The site on this YCII-related domain-containing protein from bacteria posed a mixed chemical problem. Its helices, strands and loops set greasy side chains among charged ones, so a binder had to cover nonpolar surface without stranding polar groups away from water. The structures and binding effects described here were all computed, and would need confirming by experiment.

Target sequence: MSRYRLVVLSEPTAGKEDEYNEWYDQQHLGDLVAVDGIESAQRFRRVDGLPSEAAQVAPQRYLALYEIETDNIEDVLGDLMKRAGTTAMPISEALDLANATPWVFEEIGEPRKSEPPVS

The binder was a nanobody (VHH), which initially had no reliably predicted position on the target. Starting sequence: QVQLVESGGGLVQPGGSLRLSCAASGFTFERYIMNWYRQVPGQGLEWVTSILGEDHARYADSVKGRFTVSRDNPKSTVSLQMNSLKPEDTGVYYCMAKSFFSAEIPHWGQGTQVTVSS

Structure prediction before any mutation:
Amino acid sequence: MSRYRLVVLSEPTAGKEDEYNEWYDQQHLGDLVAVDGIESAQRFRRVDGLPSEAAQVAPQRYLALYEIETDNIEDVLGDLMKRAGTTAMPISEALDLANATPWVFEEIGEPRKSEPPVS
Amino acid sequence: QVQLVESGGGLVQPGGSLRLSCAASGFTFERYIMNWYRQVPGQGLEWVTSILGEDHARYADSVKGRFTVSRDNPKSTVSLQMNSLKPEDTGVYYCMAKSFFSAEIPHWGQGTQVTVSS
């Protein structure tokens, strides 16, 4: 089996941020992990206001990361697309669909972890 | 070898209706978000509607309640039912396919002309 990350940057529809977060947290992540091969899901918010002379910020405020483990990435992506927009995986109008940017990356190598400090 | 072919455009009076169709080939249709855009004379390209799955559709405010998009995944077609047409709906309507999972360049049809005039 190979490991992948589905990376989704997205933005709420203007004026619907609370509805977007509620749908994402209470419905969407669960629907995603129900797809065979999607092992986990976690959401993140863009950090704003960092001091930087050449600050580059994602245009979307939110990130969802999904861990995928599968022998066939095409089957996982196909199943996901078959479900998306149906009653099995409703897509809220609070998601700005035109501004959602999903990518799939394959894991290369093992995770490197920091070592605990000696003291 | 990817093809998107629009049809159903024409001349219609204000208040009339048209149904556009887009036939797709050369890709796995169900993995794509299907879209309609229009080129209005003297303006840029304007997003009209998108559809994901068979029943999840989004519409520009200017067409909500008047236009209905649908798709038939087994037949690899997307349709746009346009009702209560107005002169400002005049333009070239393009079908566009965008993969949900990549920054791949979208695939565009050649467009079909819709003219709303008395």
């Amino acid at each position: 089996m190979s490991r992948y990350r589905l990376v989704v940057l997205s933005e709420p529809t203007a004026g619907k941020e609370d509805e977007y977060n509620e749908w994402y947290d209470q419905q969407h992540l669960g629907d995603l992990v129900a797809v065979d091969g999607i092992e986990s899901a976690q959401r993140f918010r863009r950090v704003d206001g960092l001091p930087s002379e050449a600050a580059q910020v994602a245009p979307q405020r939110y990130l969802a990361l999904y861990e995928i483990e599968t022998d066939n990435i095409e089957d996982v992506l196909g199943d996901l697309m078959k479900r998306a927009g149906t009653t099995a995986m409703p897509i809220s109008e609070a998601l700005d669909l035109a501004n959602a940017t999903p990518w799939v990356f394959e894991e290369i190598g093992e995770p490197r972890k920091s070592e605990p400090p000696v003291s | 070898q990817v093809q998107l072919v629009e049809s159903g455009g024409g001349l219609v009076q204000p208040g009339g209706s048209l149904r556009l169709s887009c036939a797709a080939s050369g890709f796995t249709f169900e993995r794509y978000i299907m879209n309609w855009y229009r080129q209005v004379p003297g303006q840029g390209l304007e997003w009209v509607t998108s559809i994901l799955g068979e029943d999840h559709a989004r519409y520009a405010d200017s067409v909500k309640g008047r236009f209905t998009v649908s798709r038939d995944n087994p037949k690899s077609t997307v349709s746009l039912q346009m009702n209560s047409l107005k002169p400002e709906d005049t333009g070239v309507y393009y079908c566009m396919a965008k993969s949900f999972f990549s920054a791949e360049i979208p695939h565009w049809g050649q467009g079909t002309q819709v003219t709303v005039s008395s």

Residues are numbered sequentially along each chain, not by an antibody scheme. Every mutation was made in the binder, starting from the baseline, the best design up to that point.

## Mutant 1: E30→M/L52→F

E30 in CDR1 and L52 in CDR2 had no assignable contacts in the undocked starting design. For the E30→M/L52→F mutant, the predicted strength of binding stayed about the same, and neither mutation was kept. F52 lay against target A84, G85, I91 and L97, while M30 grazed target M81. The contacts did not explain the lack of gain.

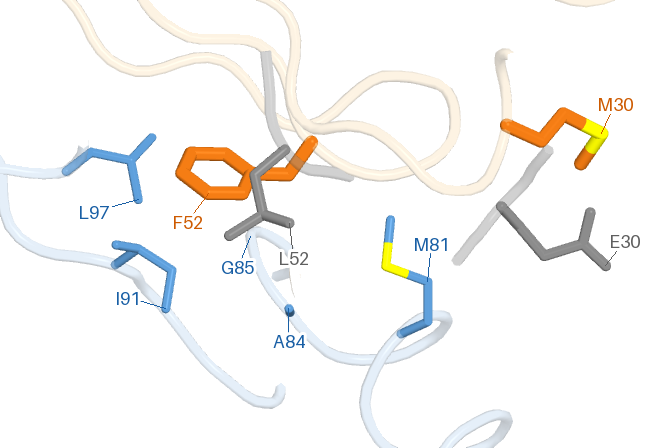
E30→M/L52→F near target M81, A84, G85, I91 and L97, with old side chains gray, new ones orange and target residues blue. Throughout, dashed lines are the polar contacts of just the one model drawn; the discussion ignores those that don't recur across predictions.

## Mutant 2: G53→Y/E54→A

These CDR2 neighbors likewise had no defined partners. With G53→Y/E54→A in place, predicted binding was stronger, and this became the baseline. Y53 rested on the target's helical M81 and K82, and A54 brushed target K82, A84 and T86. A ring suits methionine and the hydrocarbon stem of lysine, though this pair alone could not apportion credit.

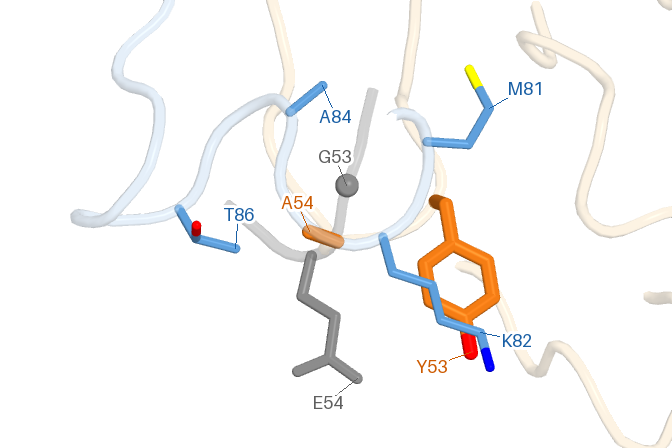
G53→Y/E54→A beside target M81, K82, A84 and T86.

## Mutant 3: R58→K/F101→W

R58 in CDR2 hydrogen-bonded to the backbone of target S92 and L95, formed a salt bridge with E93 and leaned on L97. F101 in CDR3 nestled among target L6, L77, L80, M81, P102 and V104. What R58→K/F101→W did was reduce predicted binding, so it was dropped. K58 bonded to the target backbone at E93 and L95 but lost the salt bridge, and W101 missed target P102 and V104. Either loss could have mattered.

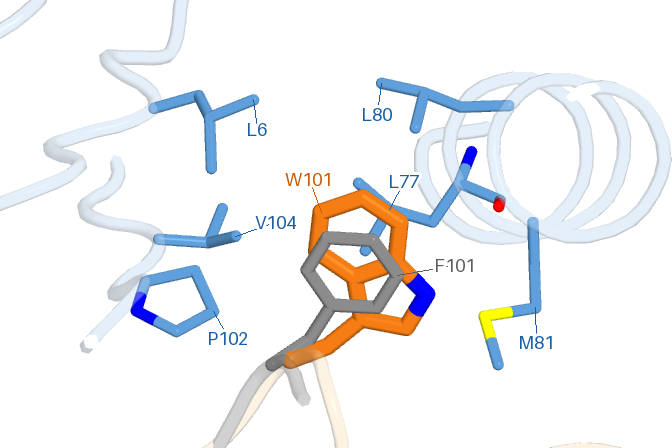
F101→W among target L6, L77, L80, M81, P102 and V104.

## Mutant 4: L52→N

Binder L52 sat against A84 and L97 in the target's loops. For L52→N, predicted binding shrank sharply, and leucine stayed. The mutant had no dependable docked position. Asparagine is close to leucine in size, but these nonpolar side chains probably offered its amide nothing to replace water.

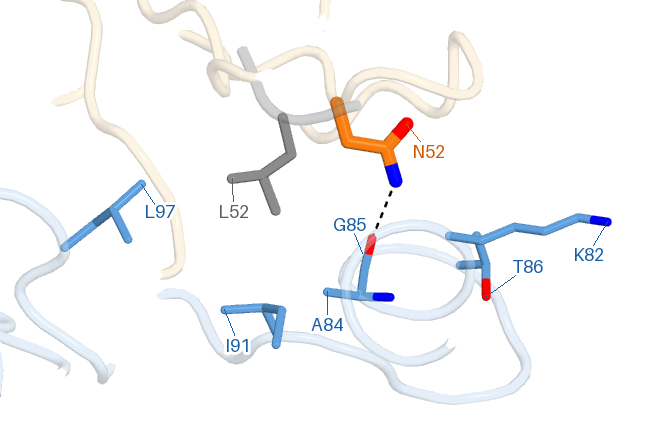
L52→N with target A84, G85, I91 and L97.

## Mutant 5: Y53→K/R58→G

Binder Y53 covered target M81 and K82, while R58 held the target loop from S92 to L97. With Y53→K/R58→G in place, predicted binding was far weaker than the baseline's, and both were discarded. No convincing complex emerged. Lysine may have been repelled by target K82, and glycine gave up arginine's side-chain bonds, but the effects were inseparable here.

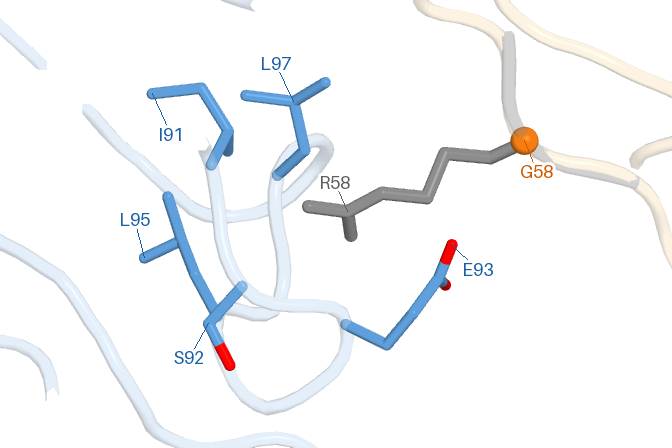
R58→G, laid onto the baseline's pose, beside target I91, S92, E93, L95 and L97.

## Mutant 6: Y53→G

This mutation removed the ring lying on target M81 and K82 while retaining binder A54. What Y53→G did was cut predicted binding severely, and it was rejected. The binder again lacked a settled position. A54 was therefore insufficient alone, and tyrosine likely anchored CDR2 on the helix, perhaps also making the loop less flexible than glycine did.

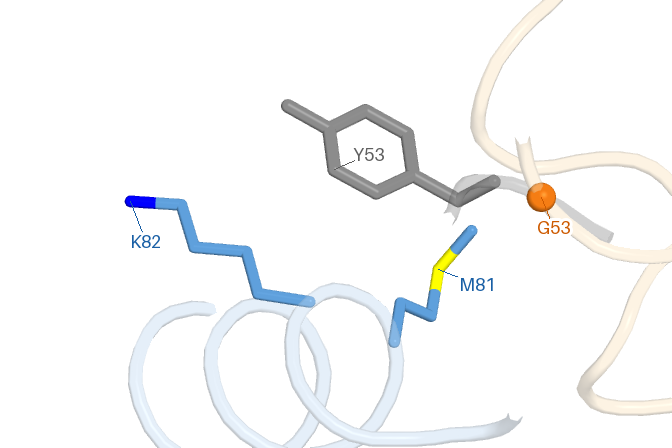
Y53→G opposite target M81 and K82.

## Mutant 7: F101→W/S102→D

In CDR3, F101 occupied the target's hydrophobic patch between helix and strands, and S102 skimmed target P102. For F101→W/S102→D, predicted binding declined, leaving the baseline unchanged. W101 kept most partners but lost target P102, and D102 only grazed target P102 and W103. Both tryptophan mutants had now fared worse, suggesting an oversized ring, although each carried a second mutation.

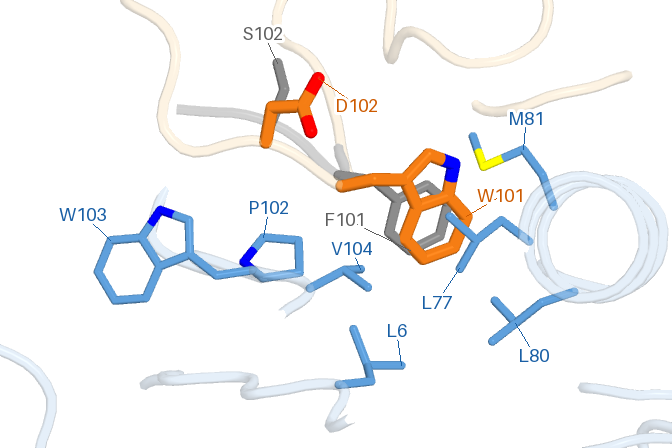
F101→W/S102→D near target L6, L77, L80, M81, P102, W103 and V104.

## Mutant 8: L52→V

Here the leucine touching target A84 and L97 became a smaller hydrophobic residue. With L52→V in place, predicted binding was much weaker, so L52 remained. The complex could not be modelled reliably. Hydrophobicity alone was apparently insufficient, and valine's shorter reach or its branching next to the backbone may have spoiled the fit.

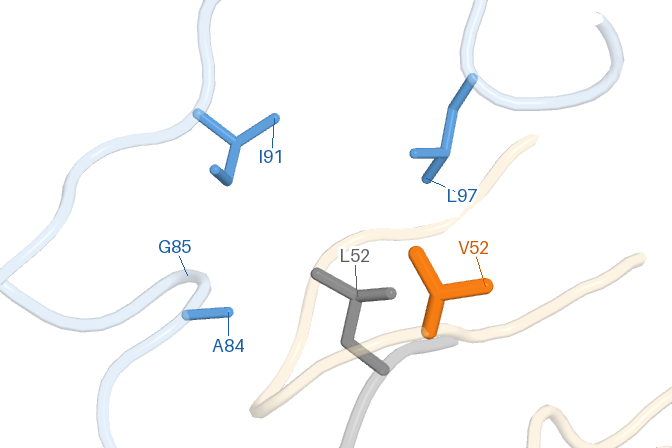
L52→V with target A84, G85, I91 and L97.

## Mutant 9: R31→W

R31 in CDR1 made only glancing contact with target E74 and M81. What R31→W did was boost predicted binding, and it joined the baseline. W31 settled against E74 and L77 on the target helix. A broad, rigid ring probably buried more surface than the flexible arginine, which had formed no salt bridge despite the nearby glutamate.

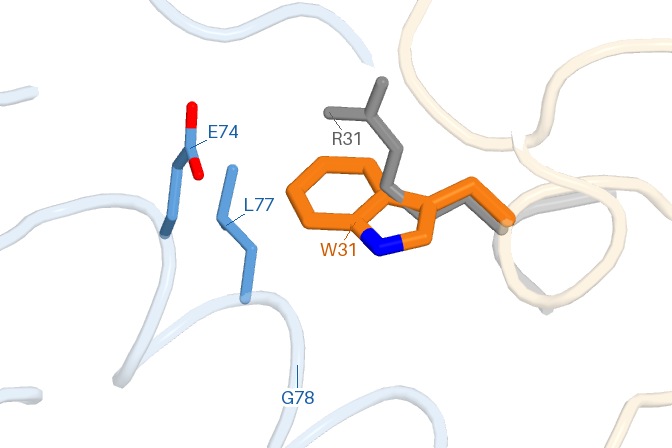
R31→W beside target E74, L77 and G78.

## Mutant 10: E30→D/R58→G

Binder E30 scarcely reached target M81, while R58 bonded to the backbone of target S92 and L95 and lay against E93 and L97. For E30→D/R58→G, predicted binding grew, and both mutations were carried forward. D30 remained peripheral and G58 just brushed target L97. However, binder W31 gained target G78 and M81, and framework W47 gained target A98. A slight repositioning may have outweighed the lost bonds. Arginine was evidently dispensable here, which pointed to Y53→K as the likelier problem in mutant 5.

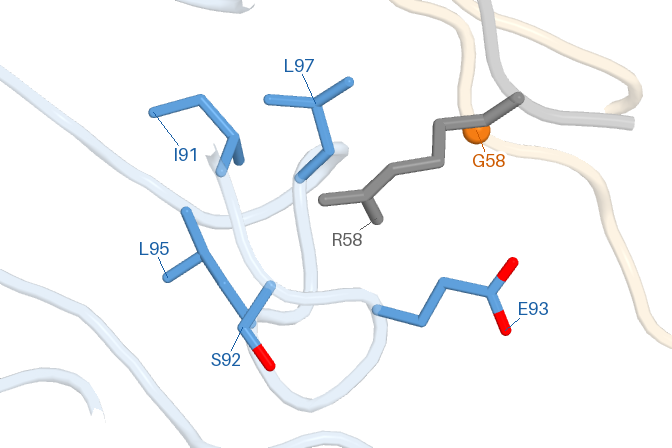
R58→G beside target I91, S92, E93, L95 and L97.

## Mutant 11: K98→Y/F101→V

In CDR3, K98 lightly touched target A100, and F101 contacted target L6, L77, L80 and V104. With K98→Y/F101→V in place, predicted binding was weaker, and neither was retained. Y98 bonded to the backbone of target A100 and leaned on P102, but V101 reached only target L77, and binder W31 lost target M81. Valine probably left the patch underfilled, outweighing anything tyrosine added.

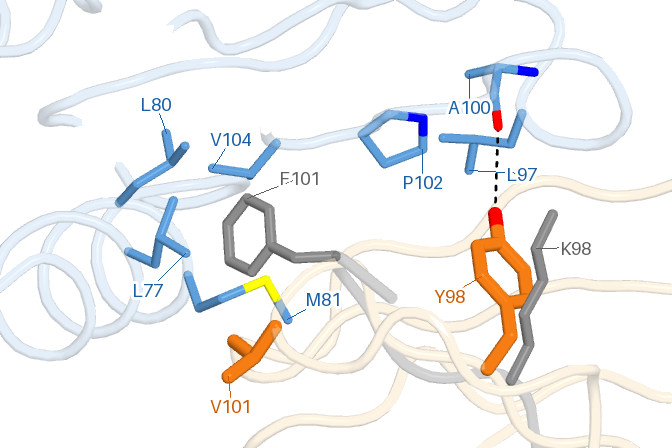
K98→Y/F101→V among target L77, L80, M81, A100, P102 and V104.

## Mutant 12: L52→I

Binder L52, still against target A84 and L97, was exchanged for its isomer. What L52→I did was greatly reduce predicted binding, so it was dropped. I52 kept both partners, though binder F101 lost target L80. The contacts hardly explained so large a fall. As with valine, branching beside the backbone may have disturbed how CDR2 sat.

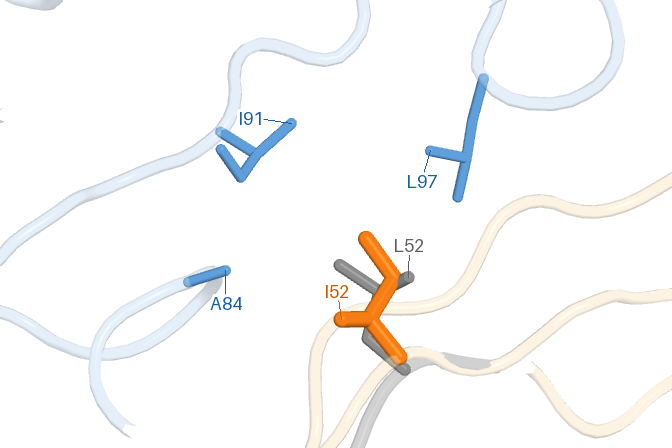
L52→I beside target A84, I91 and L97.

## Mutant 13: H56→D/A57→T

In CDR2, H56 lay on target G85 and I91, and A57 grazed target L97. For H56→D/A57→T, predicted binding fell steeply, and the baseline stood. D56 kept only target G85, while T57 had no lasting partner. Binder W31 also lost target E74 and G78, and binder S50 lost target L97. A carboxylate plausibly suited neither the target's isoleucine nor its acidic loop, though threonine may have contributed.

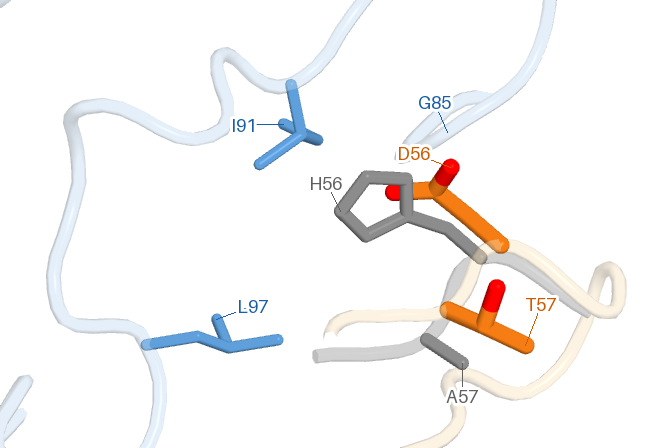
H56→D/A57→T near target G85, I91 and L97.

## Mutant 14: W31→S/L52→F

Binder W31 spanned target E74, L77, G78 and M81, and L52 met target A84 and L97. With W31→S/L52→F in place, predicted binding was far weaker, and both were rejected. S31 merely brushed target M81, while F52 contacted target A84, G85 and I91. Binder I33 and M96 took over target L97 and A98 from S50 and W47, binder H56 lost target I91, and binder D61 approached the like-charged target E93. Lost helix coverage and a shifted interface probably both hurt.

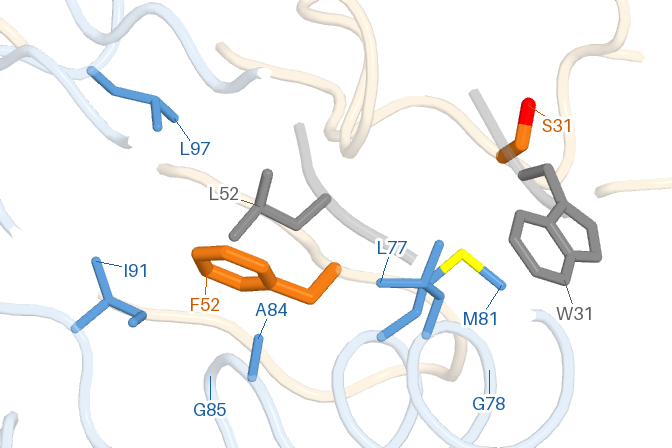
W31→S/L52→F with target L77, G78, M81, A84, G85, I91 and L97.

## Mutant 15: W31→F/L52→I

The same residues, W31 on the target helix and L52 on target A84 and L97, received more conservative replacements. What W31→F/L52→I did was lower predicted binding sharply, and it was set aside. F31 retained only target G78, I52 kept leucine's partners, and binder S50 lost target L97. The smaller ring covered less helix, but L52→I alone had been very damaging, so phenylalanine's cost remained uncertain.

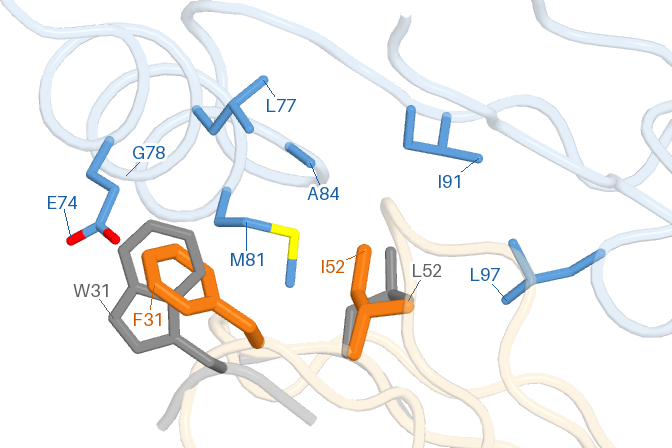
W31→F/L52→I near target E74, L77, G78, M81, A84, I91 and L97.

## Mutant 16: H56→Y/G58→Q

Binder H56 rested on target G85 and I91, and G58 scarcely met target L97. For H56→Y/G58→Q, predicted binding increased, and both were kept. Y56 preserved histidine's partners, added target L97 and hydrogen-bonded to target E93. Q58 bonded to the backbone of target S92, L95 and L97 and lay against L97, which binder S50 lost. Both neutral side chains seemed to suit a loop mixing nonpolar surface with exposed backbone, though neither was tested alone.

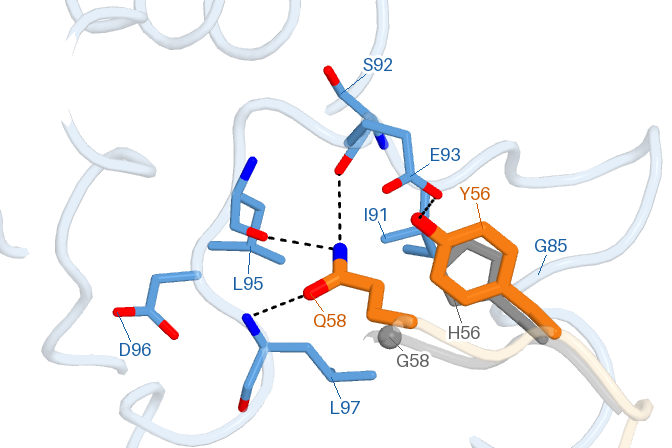
H56→Y/G58→Q along target G85, I91, S92, E93, L95 and L97.

## The resulting design and its interface

Mutant 16 was the best overall, with a confidently modelled interface and far stronger predicted binding than the start. It carried E30→D/R31→W/G53→Y/E54→A/H56→Y/R58→Q.

Final sequence: QVQLVESGGGLVQPGGSLRLSCAASGFTFDWYIMNWYRQVPGQGLEWVTSILYADYAQYADSVKGRFTVSRDNPKSTVSLQMNSLKPEDTGVYYCMAKSFFSAEIPHWGQGTQVTVSS

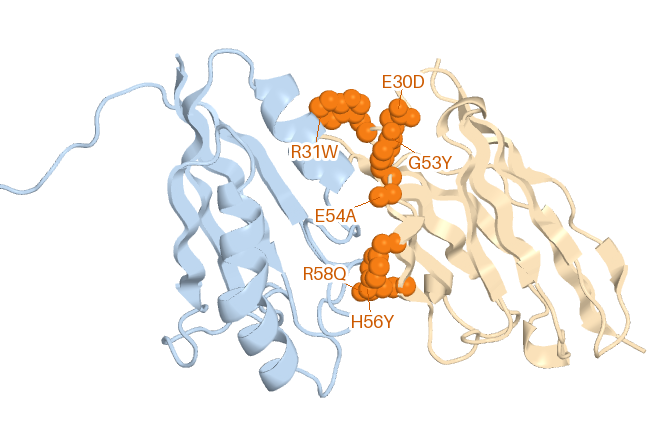
The whole final complex, with the target pale blue, the binder pale orange and side chains that differ from the start as orange spheres.

The predictions favored aromatic coverage of the target helix. Binder W31 spanned target E74, L77, G78 and M81, Y53 covered target M81 and K82, and the unmutated F100 met target L80, M81 and A84. Binder F101 reached target L6, L77 and V104, and mutants carrying either a larger or a smaller residue there fared worse, albeit always with a second mutation.

On the target's loops, the predictions favored leucine specifically at binder position 52, with a hydrogen-bonding aromatic at 56 and a neutral amide at 58 to engage the stretch from I91 to L97. Binder W47 on target A98 and binder K98, bonded to the backbone of target A100, completed the interface.

The clearest things to avoid were asparagine, valine or isoleucine at binder position 52 and loss of the ring at 53. Paired mutations also argued, less firmly, against shrinking W31 or placing an acid at 56. Overall, the predictions favored closely fitted nonpolar surface and neutral hydrogen bonds, with no salt bridge required.